The target is a ferritin family protein from Anaerosolibacter sp.

Target sequence: MKGNFDASKLLQTLILLEQTGYSFYLEIASQMEDSKAKNLFVKLAQDEQKHEQIYTDLLTNLQKNQSTEVDVEDAEYLELLISTNFFVTNPEEIEKAKKSYAKEDALAIAEQLERDTIIFLYELMQLNVDLDVKEIQFALAEEKRHLKSILQREFESAIPLLGL

Starting minibinder: MSFEELEEALRAVYRMKYTARRMLVDLEDLDDEIEFFIKYFLPGLSEEDKEEILDSFRAKQNEAAKPVEAFLKELRDLDEEIRRLKRRAR

A model of the two together, with the target as the first chain:
Amino acid sequence: MKGNFDASKLLQTLILLEQTGYSFYLEIASQMEDSKAKNLFVKLAQDEQKHEQIYTDLLTNLQKNQSTEVDVEDAEYLELLISTNFFVTNPEEIEKAKKSYAKEDALAIAEQLERDTIIFLYELMQLNVDLDVKEIQFALAEEKRHLKSILQREFESAIPLLGL
Amino acid sequence: MSFEELEEALRAVYRMKYTARRMLVDLEDLDDEIEFFIKYFLPGLSEEDKEEILDSFRAKQNEAAKPVEAFLKELRDLDEEIRRLKRRAR
Repeated sequence: MKGNFDASKLLQTLILLEQTGYSFYLEIASQMEDSKAKNLFVKLAQDEQKHEQIYTDLLTNLQKNQSTEVDVEDAEYLELLISTNFFVTNPEEIEKAKKSYAKEDALAIAEQLERDTIIFLYELMQLNVDLDVKEIQFALAEEKRHLKSILQREFESAIPLLGL
Repeated sequence: MSFEELEEALRAVYRMKYTARRMLVDLEDLDDEIEFFIKYFLPGLSEEDKEEILDSFRAKQNEAAKPVEAFLKELRDLDEEIRRLKRRAR
């Protein structure tokens, strides 16, 4: 019998996404000419380290309490969602994308990374497991602020394109 | 329906769950986009006019989100029913 999916695998996936985001935001920052934009992405990278620690602490507490099992319905859905996730299944392509040096591609990848993190957090919150919901809600609010910051940067870039 | 057909039906339900969740995230993005639009394209509006526009769009976003949230709940029920049928097919 294949191993059972549990809530700890979802938390391990979130930790991986935060580690990916950390290195990706630092690479984006290194490519920025504008100091305001550079500082934004350095801050996002620092936030990813904080969020990684939140998920690590949640994982440790979940494993101590042995409350990791999820309903079969949730387990099958989440296993499919994780096993088909681009960032989980393509580590070499992610490293390649960091080196491609196309700013627009990097921002699009960062958007997708934040959206996937938000989706995984919503799914984590729906699970009937013993997790600190306040910590998950805090992390979700933080990741939504990250996505908002990226969207604002993209919106600001579109203003010069319109020739106004 | 065969066990294998019900397995495929569950995978289709999973795809619909993902789609619905993504729609909710996209609706939240629209709230941010209208805020940025007002800030950068309509900076001369009074703060009262800006808040009135934002409140109107937030109300529309909330109304649009409700049927998607209801759809997610119905997908949960469908998942449970398909699993019930799958157990009977074994």

Nothing here comes from a binding experiment: every structure and every effect is a prediction.

Is binding diminished by F41L, in the binder's first helix? No, it is predicted to be about the same. Phenylalanine lies against the target's F155, I159, L162 and L164, while the smaller leucine reaches only F155 and L164. This greasy patch appears to tolerate a smaller side chain that is still nonpolar. With no clear gain, the starting design remains the incumbent.

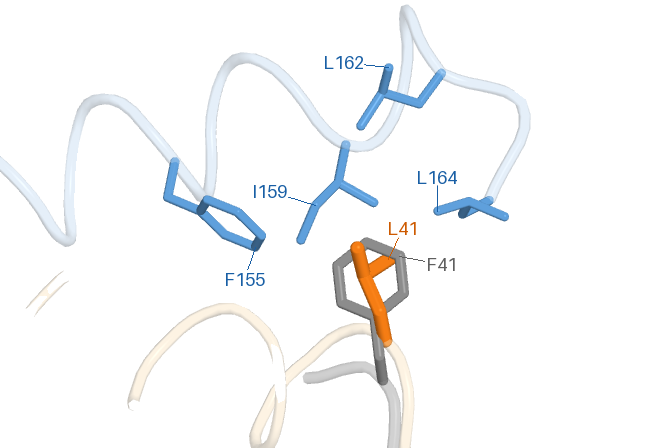
F41L beside the target's F155, I159, L162 and L164, with the old side chain in gray, the new one in orange and target residues in blue. These views use one predicted model apiece and draw its polar contacts as dashes; the discussion ignores those that don't recur across predictions.

Does Y14S, also in the first helix, outperform the incumbent? No, it is predicted to underperform. The tyrosine hydrogen-bonds to the target's E76 and rests its ring against E76 and Y77. The serine variant cannot be placed reliably on the target, so its contacts are unknown, but such a short side chain probably cannot cover the same surface. Y14 stays.

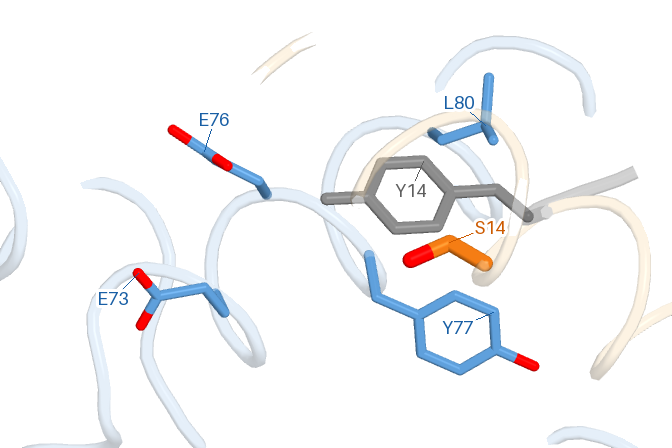
Y14S with the target's E73, E76, Y77 and L80.

Does the first-helix pair R22Q and F36L retain less affinity than the incumbent? Yes, the prediction is that it retains less. The binder's R22 touches the target's I119, though it sits near the positive R115, and F36 nestles among the target's K148, L151, Q152 and F155. The variant's binding position is uncertain, and this step cannot divide the blame between the mutations. The pair is dropped.

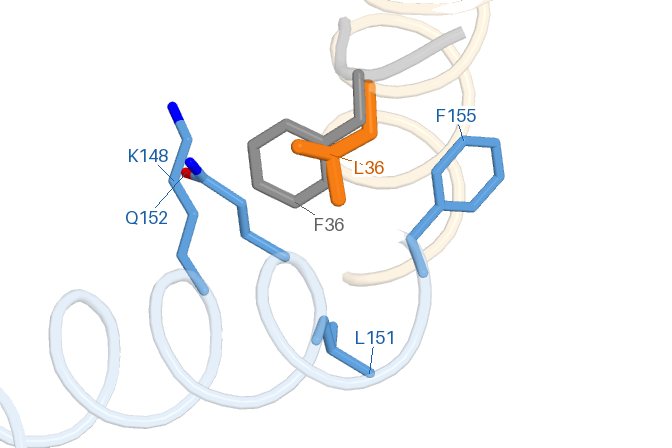
F36L with the target's K148, L151, Q152 and F155.

Briefly: what does K17W do to predicted binding? It impairs it severely. In the first helix, the lysine lays its flexible chain against the target's Y77. With tryptophan, no dependable arrangement of the complex emerges. A bulky, uncharged ring system may be a poor match for a spot with acidic target residues nearby, and the mutation is discarded.

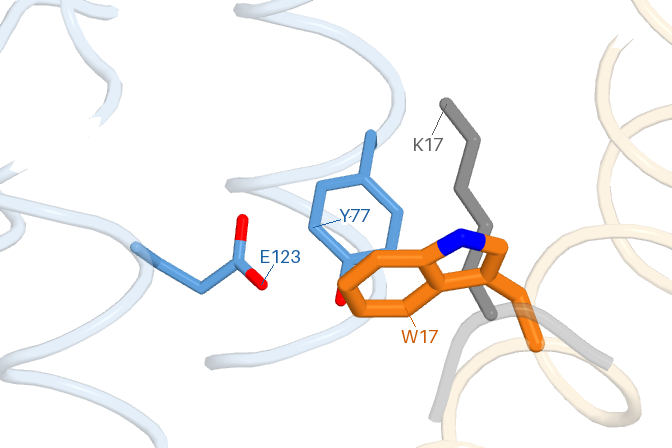
K17W with the target's Y77 and E123.

Is binding diminished when E33D in the first helix is combined with K86F in the second? No, it is predicted to be essentially undiminished. The binder's E33 only grazes the target's F155, and K86 only brushes its E76. Neither replacement holds a lasting contact, so there seems to be little lost or gained. The incumbent stands.

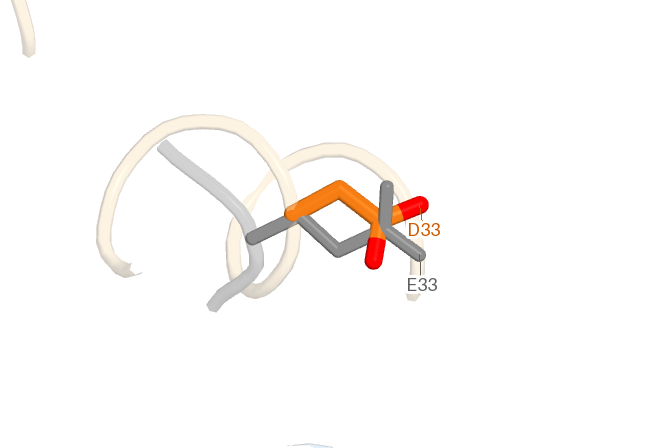
E33D, with no target residue near enough to be drawn.

Does D79N, in the second helix, outperform the incumbent? No, the two are expected to perform alike. Aspartate hardly meets the target's E73, whereas the neutral asparagine leans on it and forms a hydrogen bond. The binder's K86 also gains a salt bridge to the target's E76. These additions look helpful, and the contacts do not explain why they bring no advantage. D79 is kept.

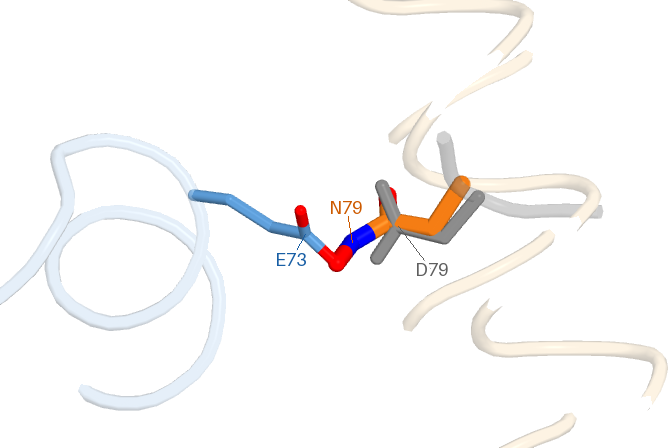
D79N with the target's E73.

Does the K17R variant retain less affinity than the incumbent? No, it is predicted to hold more. Arginine preserves the lysine's contact with the target's Y77 and adds salt bridges to its D74 and E123. The longer reach and broad, positive tip probably let it engage acids that lysine misses, something the uncharged tryptophan could not do either. The K17R design becomes the incumbent.

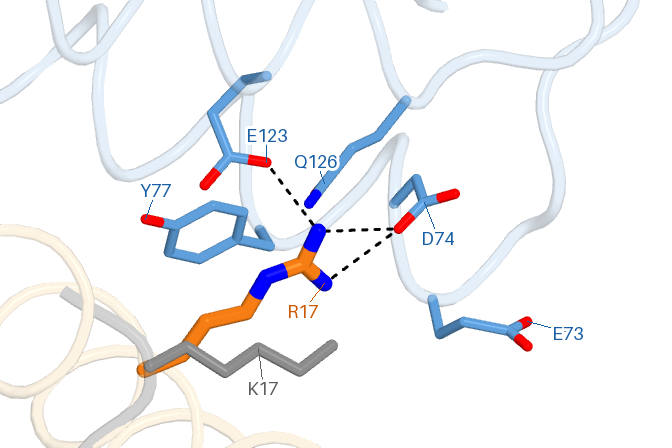
K17R with the target's E73, D74, Y77, E123 and Q126.

Briefly: how does R83D, in the second helix, affect binding? The prediction is that it impairs it. Arginine lies along the target's V72 and E73 and forms a salt bridge with E76. Aspartate gives that up and puts a negative charge beside E73. The binder's K86 picks up a bridge to E76, but apparently cannot make up for reversing a charge against this acidic stretch. R83 stays.

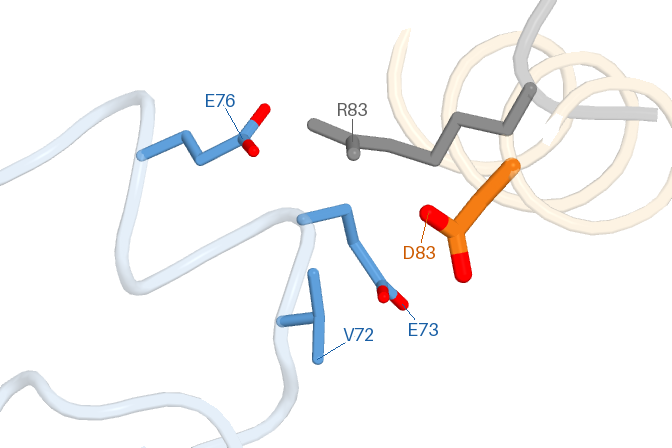
R83D with the target's V72, E73 and E76.

Is binding diminished by R21K in the first helix together with R76Q in the second? Yes, it is predicted to weaken. The binder's R21 rests on the target's I119 and Y122; lysine turns instead to a salt bridge with E123 and a hydrogen bond with Q126. The binder's R76 pairs with the target's D71, E73 and D74, while glutamine finds no regular partner. The binder's R17 also loses its bridges to D74 and E123. Either mutation could be responsible, and neither is kept.

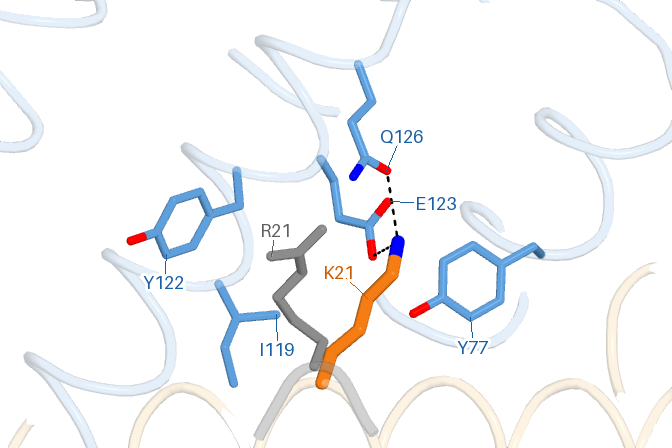
R21K with the target's Y77, I119, Y122, E123 and Q126.

Does V25A, midway along the first helix, outperform the incumbent? No, it is predicted to underperform by a wide margin. Valine fits against the target's I118 and Y122, while alanine only skims I119. Elsewhere, the binder's Y18 gains contact with the target's Y77, and R21 a salt bridge to E123. So large a loss despite those gains suggests that valine fills an important hydrophobic space, and it stays.

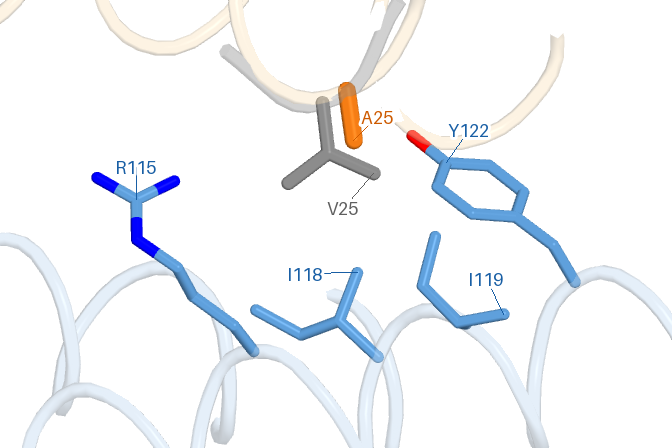
V25A with the target's R115, I118, I119 and Y122.

Does F36Y retain less affinity than the incumbent? Yes, less, according to the prediction. Tyrosine keeps the phenylalanine's contacts with the target's Q152 and F155 but loses K148 and L151. The only chemical difference is a hydroxyl group, so the extra length or polarity probably prevents the ring from settling against L151. The incumbent is unchanged.

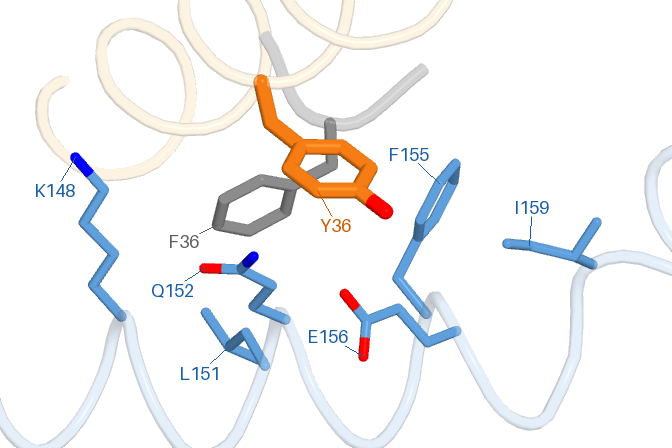
F36Y with the target's K148, L151, Q152, F155, E156 and I159.

Briefly: what do Y14H and D29V, both in the first helix, do to binding? Together they are predicted to improve it. Histidine keeps a ring against the target's E76 and Y77, though it loses the tyrosine's hydrogen bond to E76 and its contact with L80. Valine gives up the aspartate's salt bridge to the target's R115 and instead nestles against that residue, while still touching L151.

Other binder residues adjust: R21 bridges to the target's E123, V25 reaches I119, E33 meets L151, and R22 no longer sits near the positive R115. A snugger fit along the helix may outweigh the lost polar bonds, but neither mutation can be credited alone. Both enter the new incumbent.

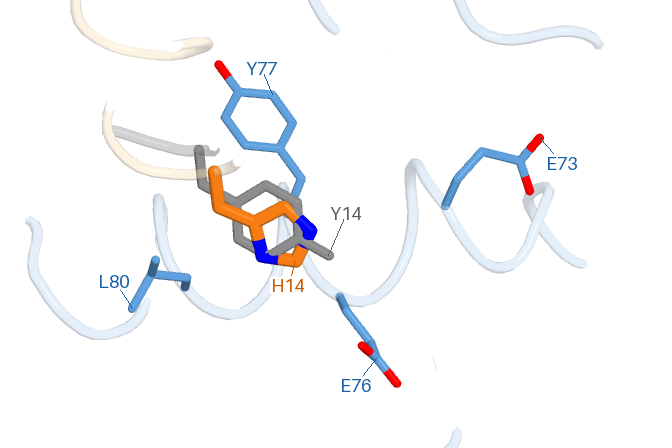
Y14H with the target's E73, E76, Y77 and L80.

Is binding diminished by Y18D in the first helix plus D79K in the second? Yes, and the predicted drop is large. The binder's Y18 covers the target's L81 and I119, which aspartate scarcely reaches, and V25 loses its hold on I118, I119 and Y122. New salt bridges do not rescue the design: the binder's K79 pairs with the target's D74, R22 with D116, and R83 with D71. Lost hydrophobic contact is a plausible cause, although the mutations are not separated here. Both are dropped.

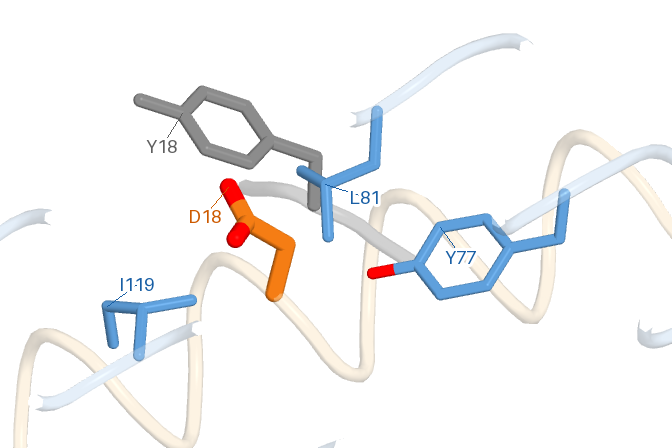
Y18D with the target's Y77, L81 and I119.

Does E35D, late in the first helix, outperform the incumbent? No, it is expected to underperform. Glutamate forms a salt bridge with the target's K148, while aspartate makes no consistent contact, and the binder's E33 also slips off the target's F155. The charge is the same, but a chain shorter by one carbon seems unable to span the gap. E35 stays.

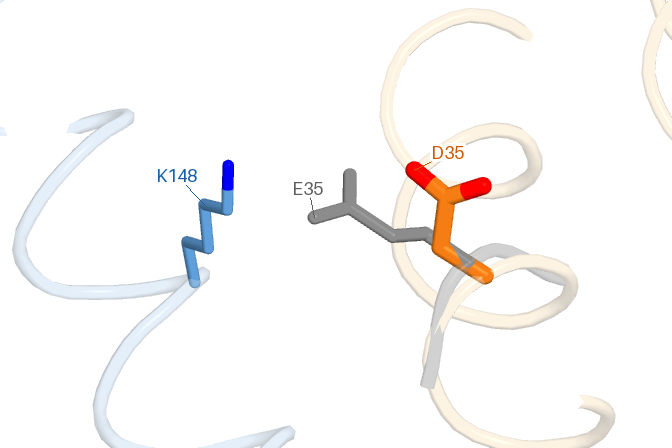
E35D with the target's K148.

Does F36L, this time alone, retain less affinity than the incumbent? No, it is predicted to hold more. Leucine keeps the contacts with the target's L151, Q152 and F155 and lets go of K148. The binder's R83 gains a salt bridge to the target's D71, while V29 loses L151 and E33 loses F155.

The contacts do not clearly explain the gain, but a compact nonpolar side chain may fit here more easily than either aromatic ring. The earlier setback with F36L could reflect its partner R22Q, or the different residues then at binder positions 14, 17 and 29. F36L joins the incumbent.

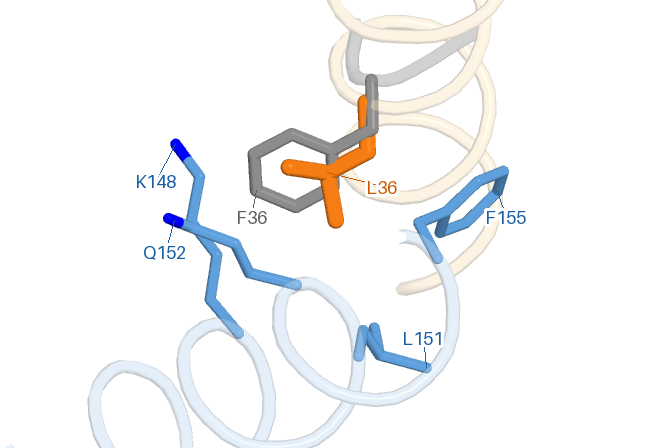
F36L with the target's K148, L151, Q152 and F155.

Briefly: what do Y18R and the second-helix mutation E52R do to predicted binding? They impair it. The binder's Y18 spans the target's L81, T84 and I119; arginine keeps L81 and hydrogen-bonds to T84 but loses I119. Binder position 52 stays clear of the target with either residue. The binder's R17 trades the target's E123 for D74, L10 leaves E73, and R83 loses D71. New contacts from the binder's H14 to the target's E76, and from its R76 to Q126, evidently do not compensate. The pair is set aside.

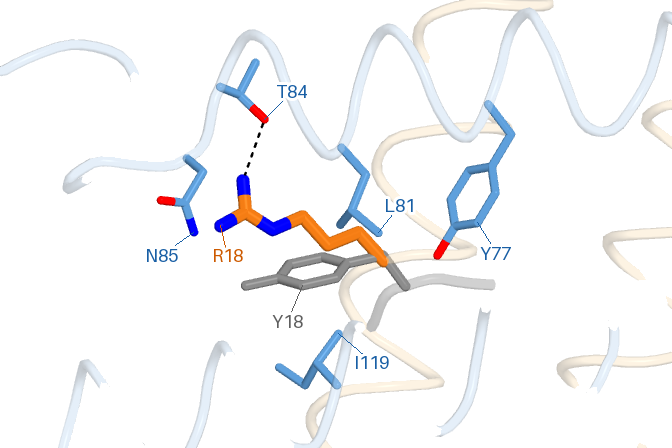
Y18R with the target's Y77, L81, T84, N85 and I119.

Is binding diminished when Y18R is paired with M1L, at the binder's N-terminus? Yes, the prediction is again for weaker binding. Neither residue at binder position 1 engages the target. R18 once more holds the target's L81 and T84 without I119, and the binder's L10, R17 and R83 shift as before, though K86 gains a bridge to the target's E76. Since both partner mutations lack target contacts, Y18R is the likely common cause. The incumbent stands.

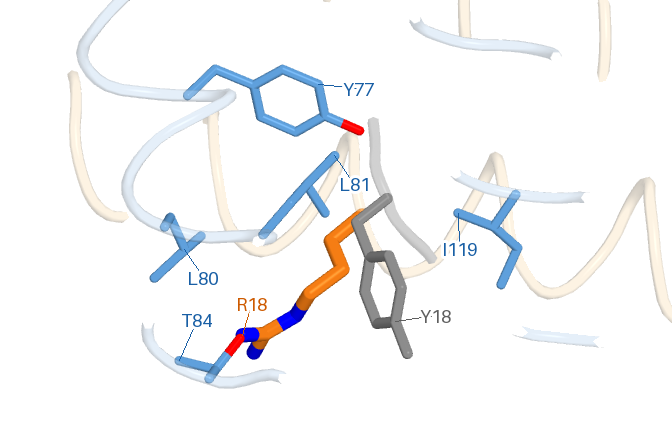
Y18R with the target's Y77, L80, L81, T84 and I119.

The best design overall carries Y14H, K17R, D29V and F36L. It is predicted to bind far better than the starting design, and its modelled interface is a confident one.

Final sequence: MSFEELEEALRAVHRMRYTARRMLVDLEVLDDEIELFIKYFLPGLSEEDKEEILDSFRAKQNEAAKPVEAFLKELRDLDEEIRRLKRRAR

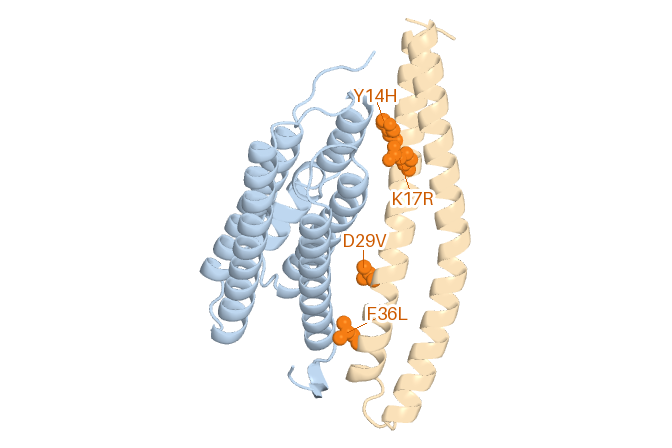
The final complex, with the target in pale blue, the binder in pale orange and the side chains that differ from the start as orange spheres.

For this target, the predictions favor a long helix that covers hydrophobic patches and matches the charges around them. In the middle, they favor the binder's Y18 over the target's L81, T84 and I119, and V25 against I118, I119 and Y122. Valine at binder position 29 fits beside the target's R115 and L147, though its benefit is seen only together with H14. Farther along, leucine is the preferred residue at position 36, joining the binder's Y40 and F41 around the target's F155. Position 41 also accepts leucine.

Facing the target's acidic D71, E73, D74, E76 and E123, the predictions favor arginine at binder positions 17 and 83, and support keeping R21 and R76 as a pair. Near the target's Y77, position 14 does better with a ring than with serine. The target's positive K144 and K148 are met by the binder's E28 and E35, with glutamate's full length preferred at 35.

The changes they disfavor are shrinking V25, tryptophan at 17, tyrosine at 36, aspartate at 83 and, probably, a charged residue in place of Y18. In these models, extra salt bridges do not make up for uncovering the target's central hydrophobic patch.